Designing a minibinder against an HTH gntR-type domain-containing protein

The starting design is a helical minibinder of 90 residues, set against an HTH gntR-type domain-containing protein from Pseudomonadota. All structures and binding outcomes here are computational estimates, and none has been measured.

Target sequence: MADDKTSEPMGPATASERVYREIKRLLMEEYWPRGTHLHPGKIAEMLSITKSSTAVREALYRLLGEGMVAHMEGRGFYVP

Starting binder: SPPPTAEELIRRFMEDLGMSFPYLFHRAERLPPEERDRLLRGALPEVRALEPEIRRVLRALEASGSDSRVVRRQKRFYRLALRYLEEEER

The binder's helix 1 lies along a target loop, with Ile10, Arg11, Met14 and Glu15 covering the stretch from target Tyr31 to His37. From helix 2, Tyr23 reaches the target helices flanking that loop, while His26 hydrogen-bonds to target Glu29. Helix 4 brings Val70 against target Pro33 and Arg73 to the backbone of target Glu29 and Glu30.

Each mutant is built on and compared with the best design so far, called the incumbent. Residues belong to the binder unless marked as the target's.

1. R11E/P22G makes the modelled interface deteriorate sharply. Arg11 lies across target Pro33, Gly35 and Thr36, whereas the shorter, acidic Glu11 reaches only Thr36. In helix 2, Gly22 grazes target Tyr31 just as proline does. Reduced coverage of the loop is a plausible cause, though glycine may also loosen the binder's backbone.

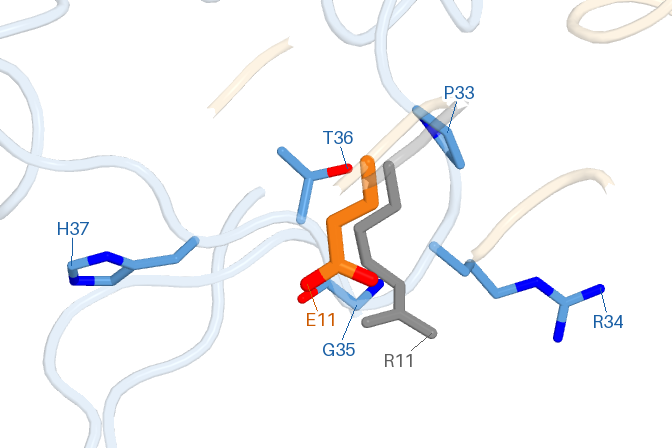
R11E beside target Pro33, Gly35 and Thr36, with the old side chain gray, the new one orange and target residues blue. These views use one predicted model apiece and draw its polar contacts as dashes; a bond that most other predictions lack is treated as absent in the text.

2. With Y23A/R73K, the modelled interface deteriorates severely, and the binder cannot be placed reliably. Tyr23 hydrogen-bonds to target Glu22 and nestles against target Leu26, Met46 and Leu47, a span that alanine cannot fill. Lysine keeps the charge of Arg73 but lacks its forked hydrogen-bonding group. Losing the ring looks costlier, but this mutant does not separate the two.

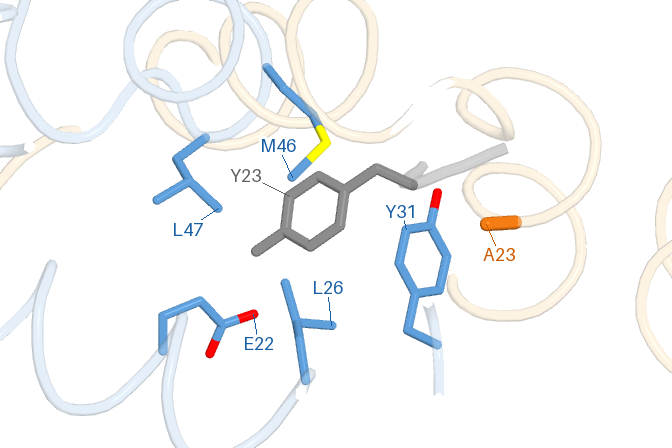
Y23A laid onto the earlier design's pose, with target Glu22, Leu26, Met46 and Leu47.

3. M14E/R73T also brings a large deterioration, leaving no trustworthy binding pose. Glu14 would put a charge where methionine meets the rings of target Tyr31 and Trp32, a surface better suited to a nonpolar partner. Threonine is probably too short for the backbone hydrogen bonds that Arg73 makes.

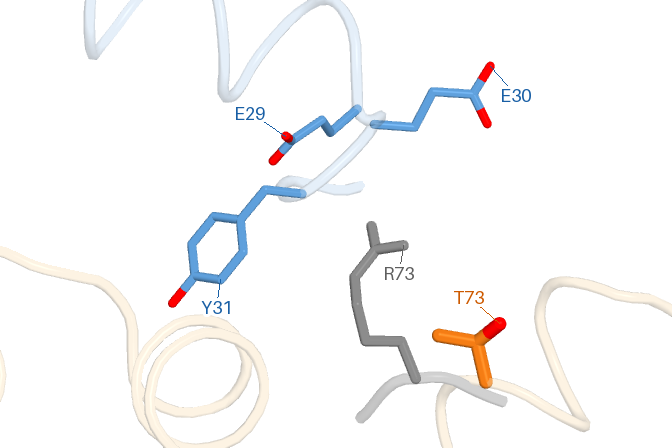
R73T laid onto the earlier design's pose, with target Glu29, Glu30 and Tyr31.

4. For L39A/Q74Y, the modelled interface deteriorates. Tyr74 gains a hydrogen bond to the backbone of target Tyr31, which Gln74 only brushes, but Met14 loses contact with target Trp32 and Glu15 no longer rests against target His37. Position 39, in helix 3, has no lasting target contact either way, so any harm from shrinking it probably acts through the binder's fold.

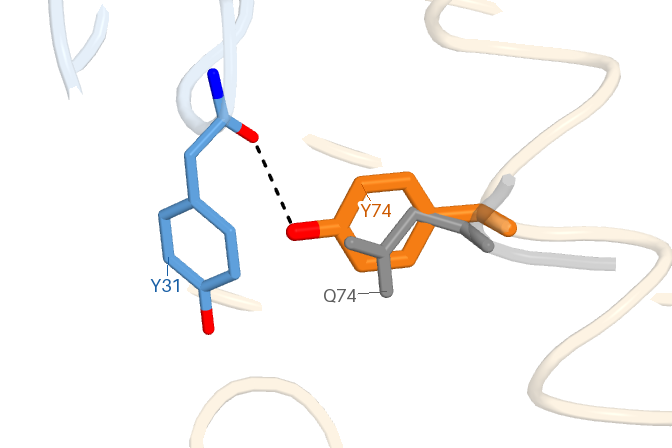
Q74Y beside target Tyr31.

5. E15D/R69P causes the modelled interface to deteriorate. The shorter Asp15 keeps a backbone hydrogen bond to target Lys42 but gives up glutamate's contacts with target Thr36 and His37. Position 69 only skims the target before and after, yet proline lacks a backbone NH and could disturb helix 4. Either mutation may be responsible.

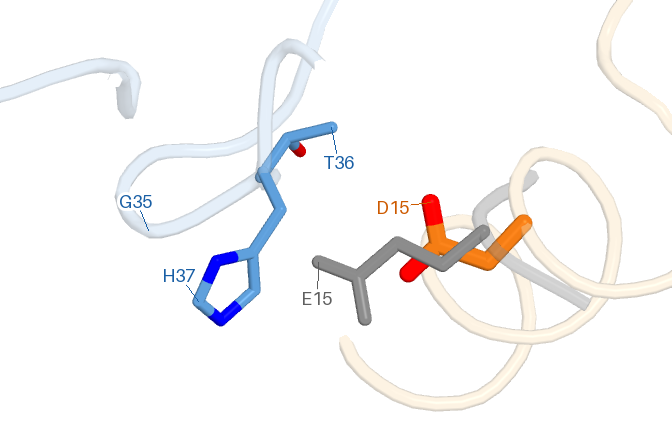
E15D beside target Gly35, Thr36 and His37.

6. With M14L/R73V, the modelled interface improves, and this mutant becomes the incumbent. Val73 trades arginine's backbone hydrogen bonds for nonpolar contact with target Tyr31, while Leu14 touches the loop more lightly than methionine. Elsewhere, His26 shifts from target Tyr31 to Leu26, Arg30 forms a salt bridge with target Glu22, and Arg69 meets target Glu30. The benefit may come from this wider resettling, and the hydrogen bonds of Arg73 are evidently dispensable here.

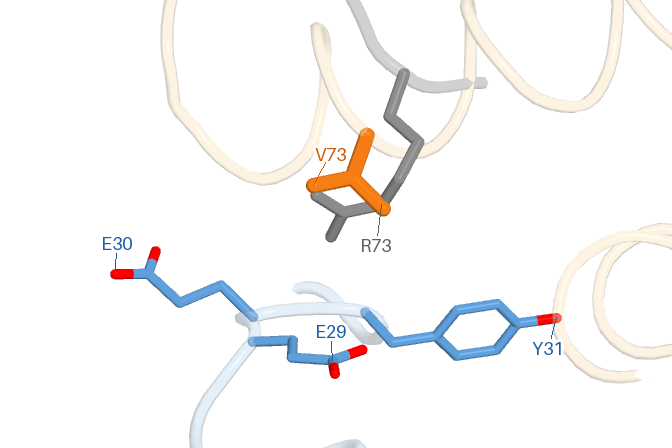
R73V beside target Glu29, Glu30 and Tyr31.

7. L14I/R30M leads to a steep deterioration of the modelled interface. Ile14 gains contact with target Trp32, but Val70 loses its own contact there and Val73 leaves target Tyr31. Neutral Met30 in helix 2 forfeits the salt bridge to target Glu22 and finds no regular partner. Removing the positive charge near target Arg25 is no rescue, perhaps because the neighboring acidic residues matter more.

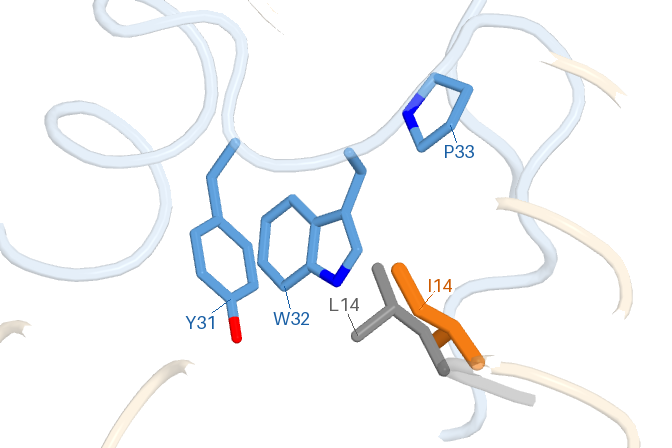
L14I beside target Tyr31, Trp32 and Pro33.

8. Under E15D/Q74Y, the modelled interface improves, and both mutations are carried forward. Tyr74 keeps the hydrogen bond that Gln74 makes in the incumbent to the backbone of target Tyr31, and adds packing against that residue. Asp15 retains only its backbone bond to target Lys42, while Arg11 gains a hydrogen bond to the backbone of target Arg34. Both mutations appear in earlier losing mutants, so their partners there, or the different background, probably matter.

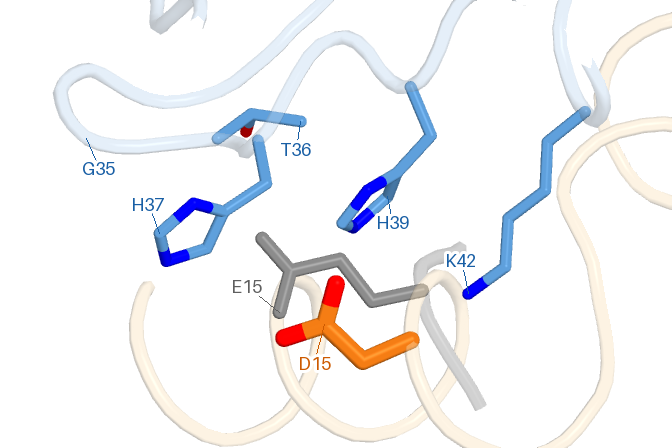
E15D beside target Thr36, His37 and Lys42.

9. E7R/P22E/R30V/Y74F makes the modelled interface deteriorate drastically, with no dependable pose to inspect. Arg7 reverses the charge of a helix 1 glutamate that now leans on target Pro33, and binder Glu22 adds a charge near target Tyr31. Val30 removes the arginine, and Phe74 lacks the hydroxyl that probably bonds to the target backbone. The damage cannot be assigned to any one of them.

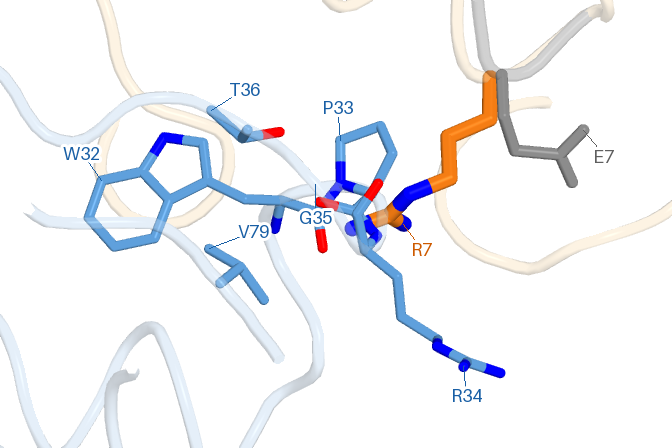
E7R laid onto the earlier design's pose, with target Trp32, Pro33 and Arg34.

10. S20T/F77I leaves the modelled interface essentially unchanged, and the incumbent stays. Thr20 in helix 2, like serine, only grazes target Glu45 and Met46. In helix 4, Ile77 gives up most of phenylalanine's contact with target Tyr31, while Tyr74 gains another hydrogen bond to that residue. A ring at 77 seems unnecessary in this setting.

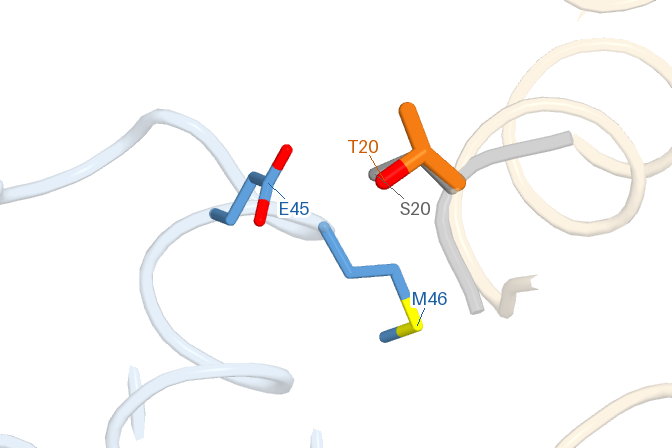
S20T beside target Glu45 and Met46.

11. With S20I/E53A/V73R/F77L, the modelled interface improves, and all four mutations enter the incumbent. Val73 has by now drifted out of contact, whereas the restored arginine hydrogen-bonds to the backbone of target Glu29 and Glu30 and lies against target Tyr31. Arginine suits the spot because carbonyls at a helix end are often free to accept hydrogen bonds. The larger Ile20 settles against target Glu45, Leu77 only brushes target Tyr31, and Ala53 in helix 3 stays clear of the target. Positions 20 and 73 are the likeliest contributors, though neither is isolated.

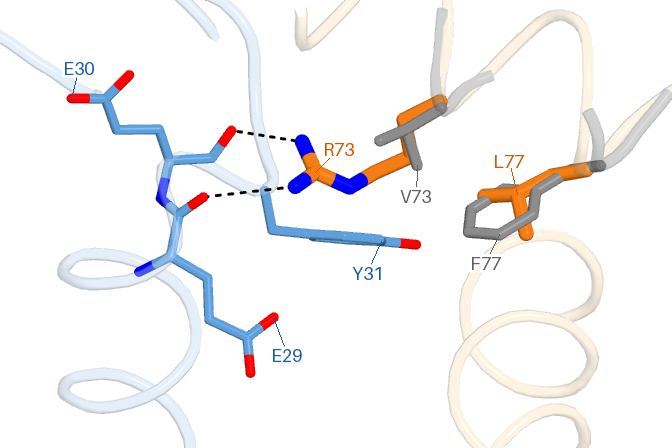
V73R and F77L beside target Glu29, Glu30 and Tyr31.

12. E7M/R69H produces a large deterioration in the modelled interface. Met7 rests on target Pro33 as glutamate does, and His69 lightly touches target Glu29, where Arg69 has no consistent contact in the incumbent. These contacts do not explain the loss, although both mutations remove a charge.

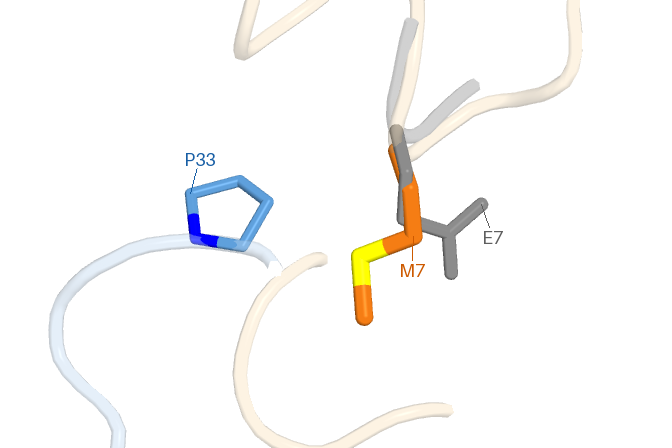
E7M beside target Pro33.

13. Given E7K/D15Q/M19Q/Y74E, the modelled interface deteriorates heavily and no reliable pose emerges. Gln19 puts a polar amide where methionine in helix 2 meets nonpolar target Ile43 and Met46. Glu74 replaces the ring against target Tyr31 with a carboxylate, a poor partner for a backbone carbonyl. Both look unfavorable, but the reversed charge at 7 and the lost charge at 15 may contribute.

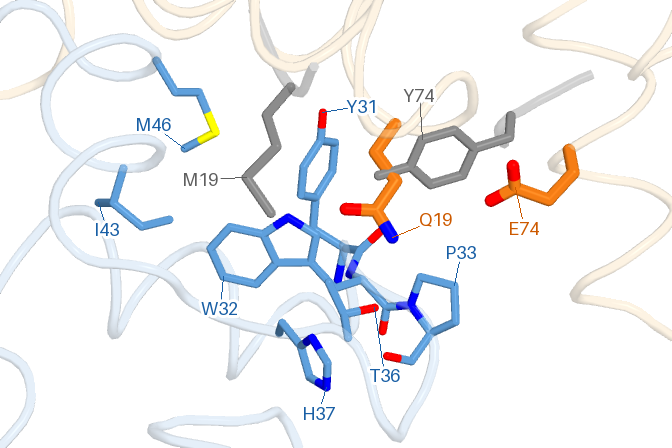
M19Q and Y74E laid onto the earlier design's pose, with target Tyr31, Ile43 and Met46.

14. After D15E/I20T/A53E/L80E, the modelled interface holds about level, so none of these is kept. The longer Glu15 reaches target His37 again and bonds to its backbone, but Arg11 loses its bond to target Arg34 and Glu7 leaves target Pro33. Thr20 contacts target Met46 instead of Glu45, and positions 53 and 80 remain off the interface. The gains and losses may simply cancel.

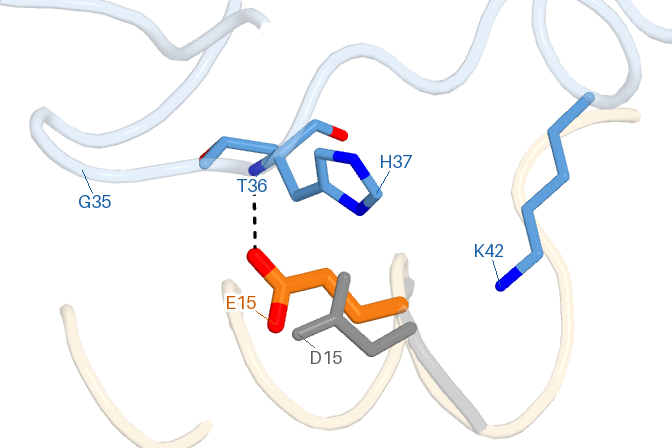
D15E beside target Thr36, His37 and Lys42.

15. R11L/M19L makes the modelled interface deteriorate greatly. Leu11 still covers target Pro33, Gly35 and Thr36, but its side chain cannot hydrogen-bond to the backbone of target Arg34. Leu19 keeps methionine's partners, target Ile43 and Met46, while Glu7 and Tyr74 lose packing on the loop. Arginine's polar tip or methionine's flexible shape may offer something that leucine cannot.

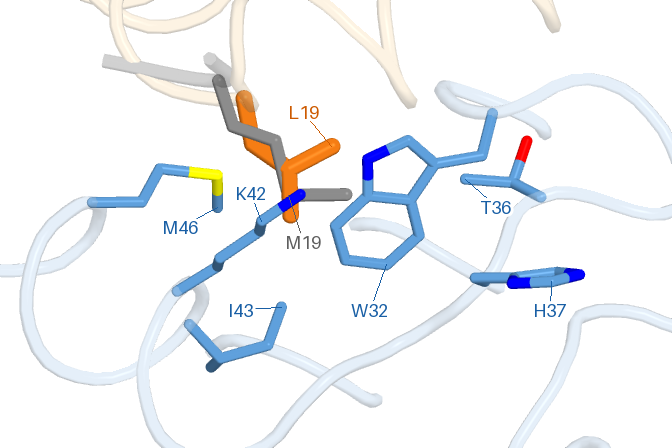
M19L beside target Ile43 and Met46.

16. With D15T/I20V, the modelled interface deteriorates. Thr15 preserves the backbone bond to target Lys42, and Val20 still meets target Glu45, so the contacts give no clear reason. Losing a negative charge near that lysine could matter, as could placing threonine, a weak helix former, in helix 1.

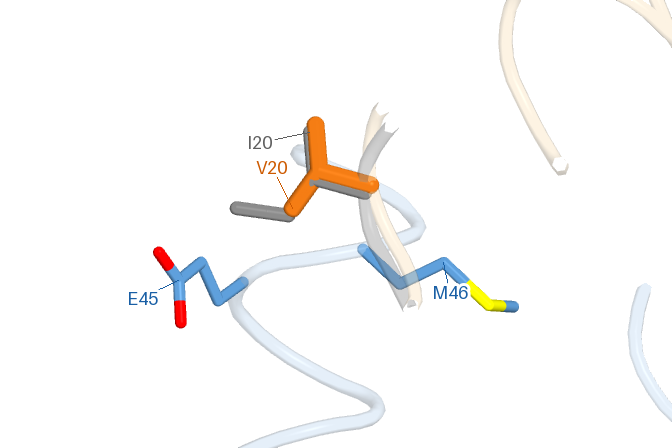
I20V beside target Glu45 and Met46.

17. For D15E/L77I, the modelled interface deteriorates sharply. Glu15 gains contacts with target Thr36 and His37, while Glu7 and Arg11 lose the same loop contacts as in mutant 14. Ile77 loses even leucine's light touch on target Tyr31. Each of these residues is tolerated in an earlier mutant, so the large drop seems to depend on context, and the contacts do not account for its size.

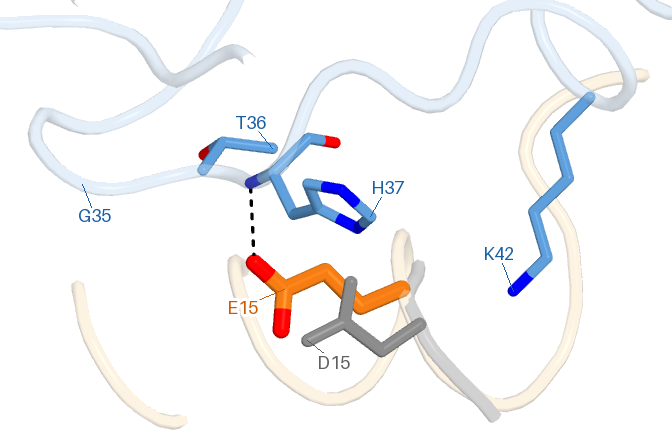
D15E beside target Thr36, His37 and Lys42.

The best design overall is mutant 11, whose interface is confidently predicted and computed to be far better than the starting one. It carries M14L/E15D/S20I/E53A/Q74Y/F77L, with Arg73 restored.

Final binder: SPPPTAEELIRRFLDDLGMIFPYLFHRAERLPPEERDRLLRGALPEVRALEPAIRRVLRALEASGSDSRVVRRYKRLYRLALRYLEEEER

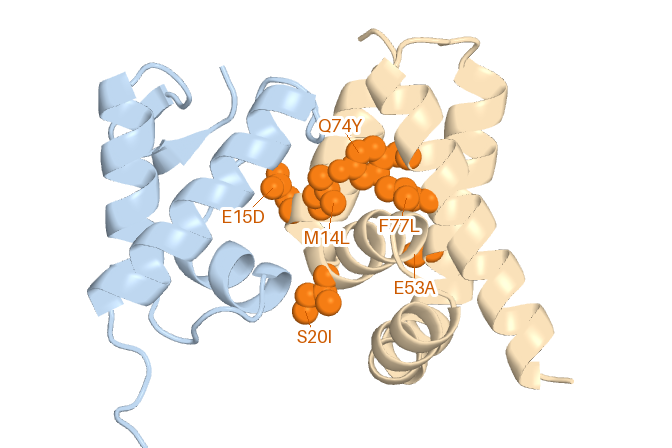
The final complex, with the target pale blue, the binder pale orange and side chains that differ from the start as orange spheres.

The predictions favor a binder that surrounds the target loop from Tyr31 to Thr36 and also grips the neighboring helices. On the loop, nonpolar Ile10 and Val70 cover target Pro33 alongside Glu7, and the long Arg11 combines packing with a backbone hydrogen bond. Tyr74 and Arg73 do the same around target Tyr31, although valine at 73 also serves in one setting. On the helices, the favored arrangement has Tyr23 spanning target Glu22 and the hydrophobic Leu26, Met46 and Leu47, with flexible, nonpolar Met19 on target Ile43 and Met46. His26 and Arg30 supply polar and positive partners for target Glu29. Position 15 does best with an acidic residue, and 14 with a nonpolar one such as leucine.

The predictions disfavor mutants that strip the ring from 23, put a charge at 14 or 74, make 19 polar, or replace Glu7, Arg11, Arg30 or Arg69. Because every mutant combines mutations, these preferences remain inferences, and an added contact helps only if the rest of the modelled interface holds.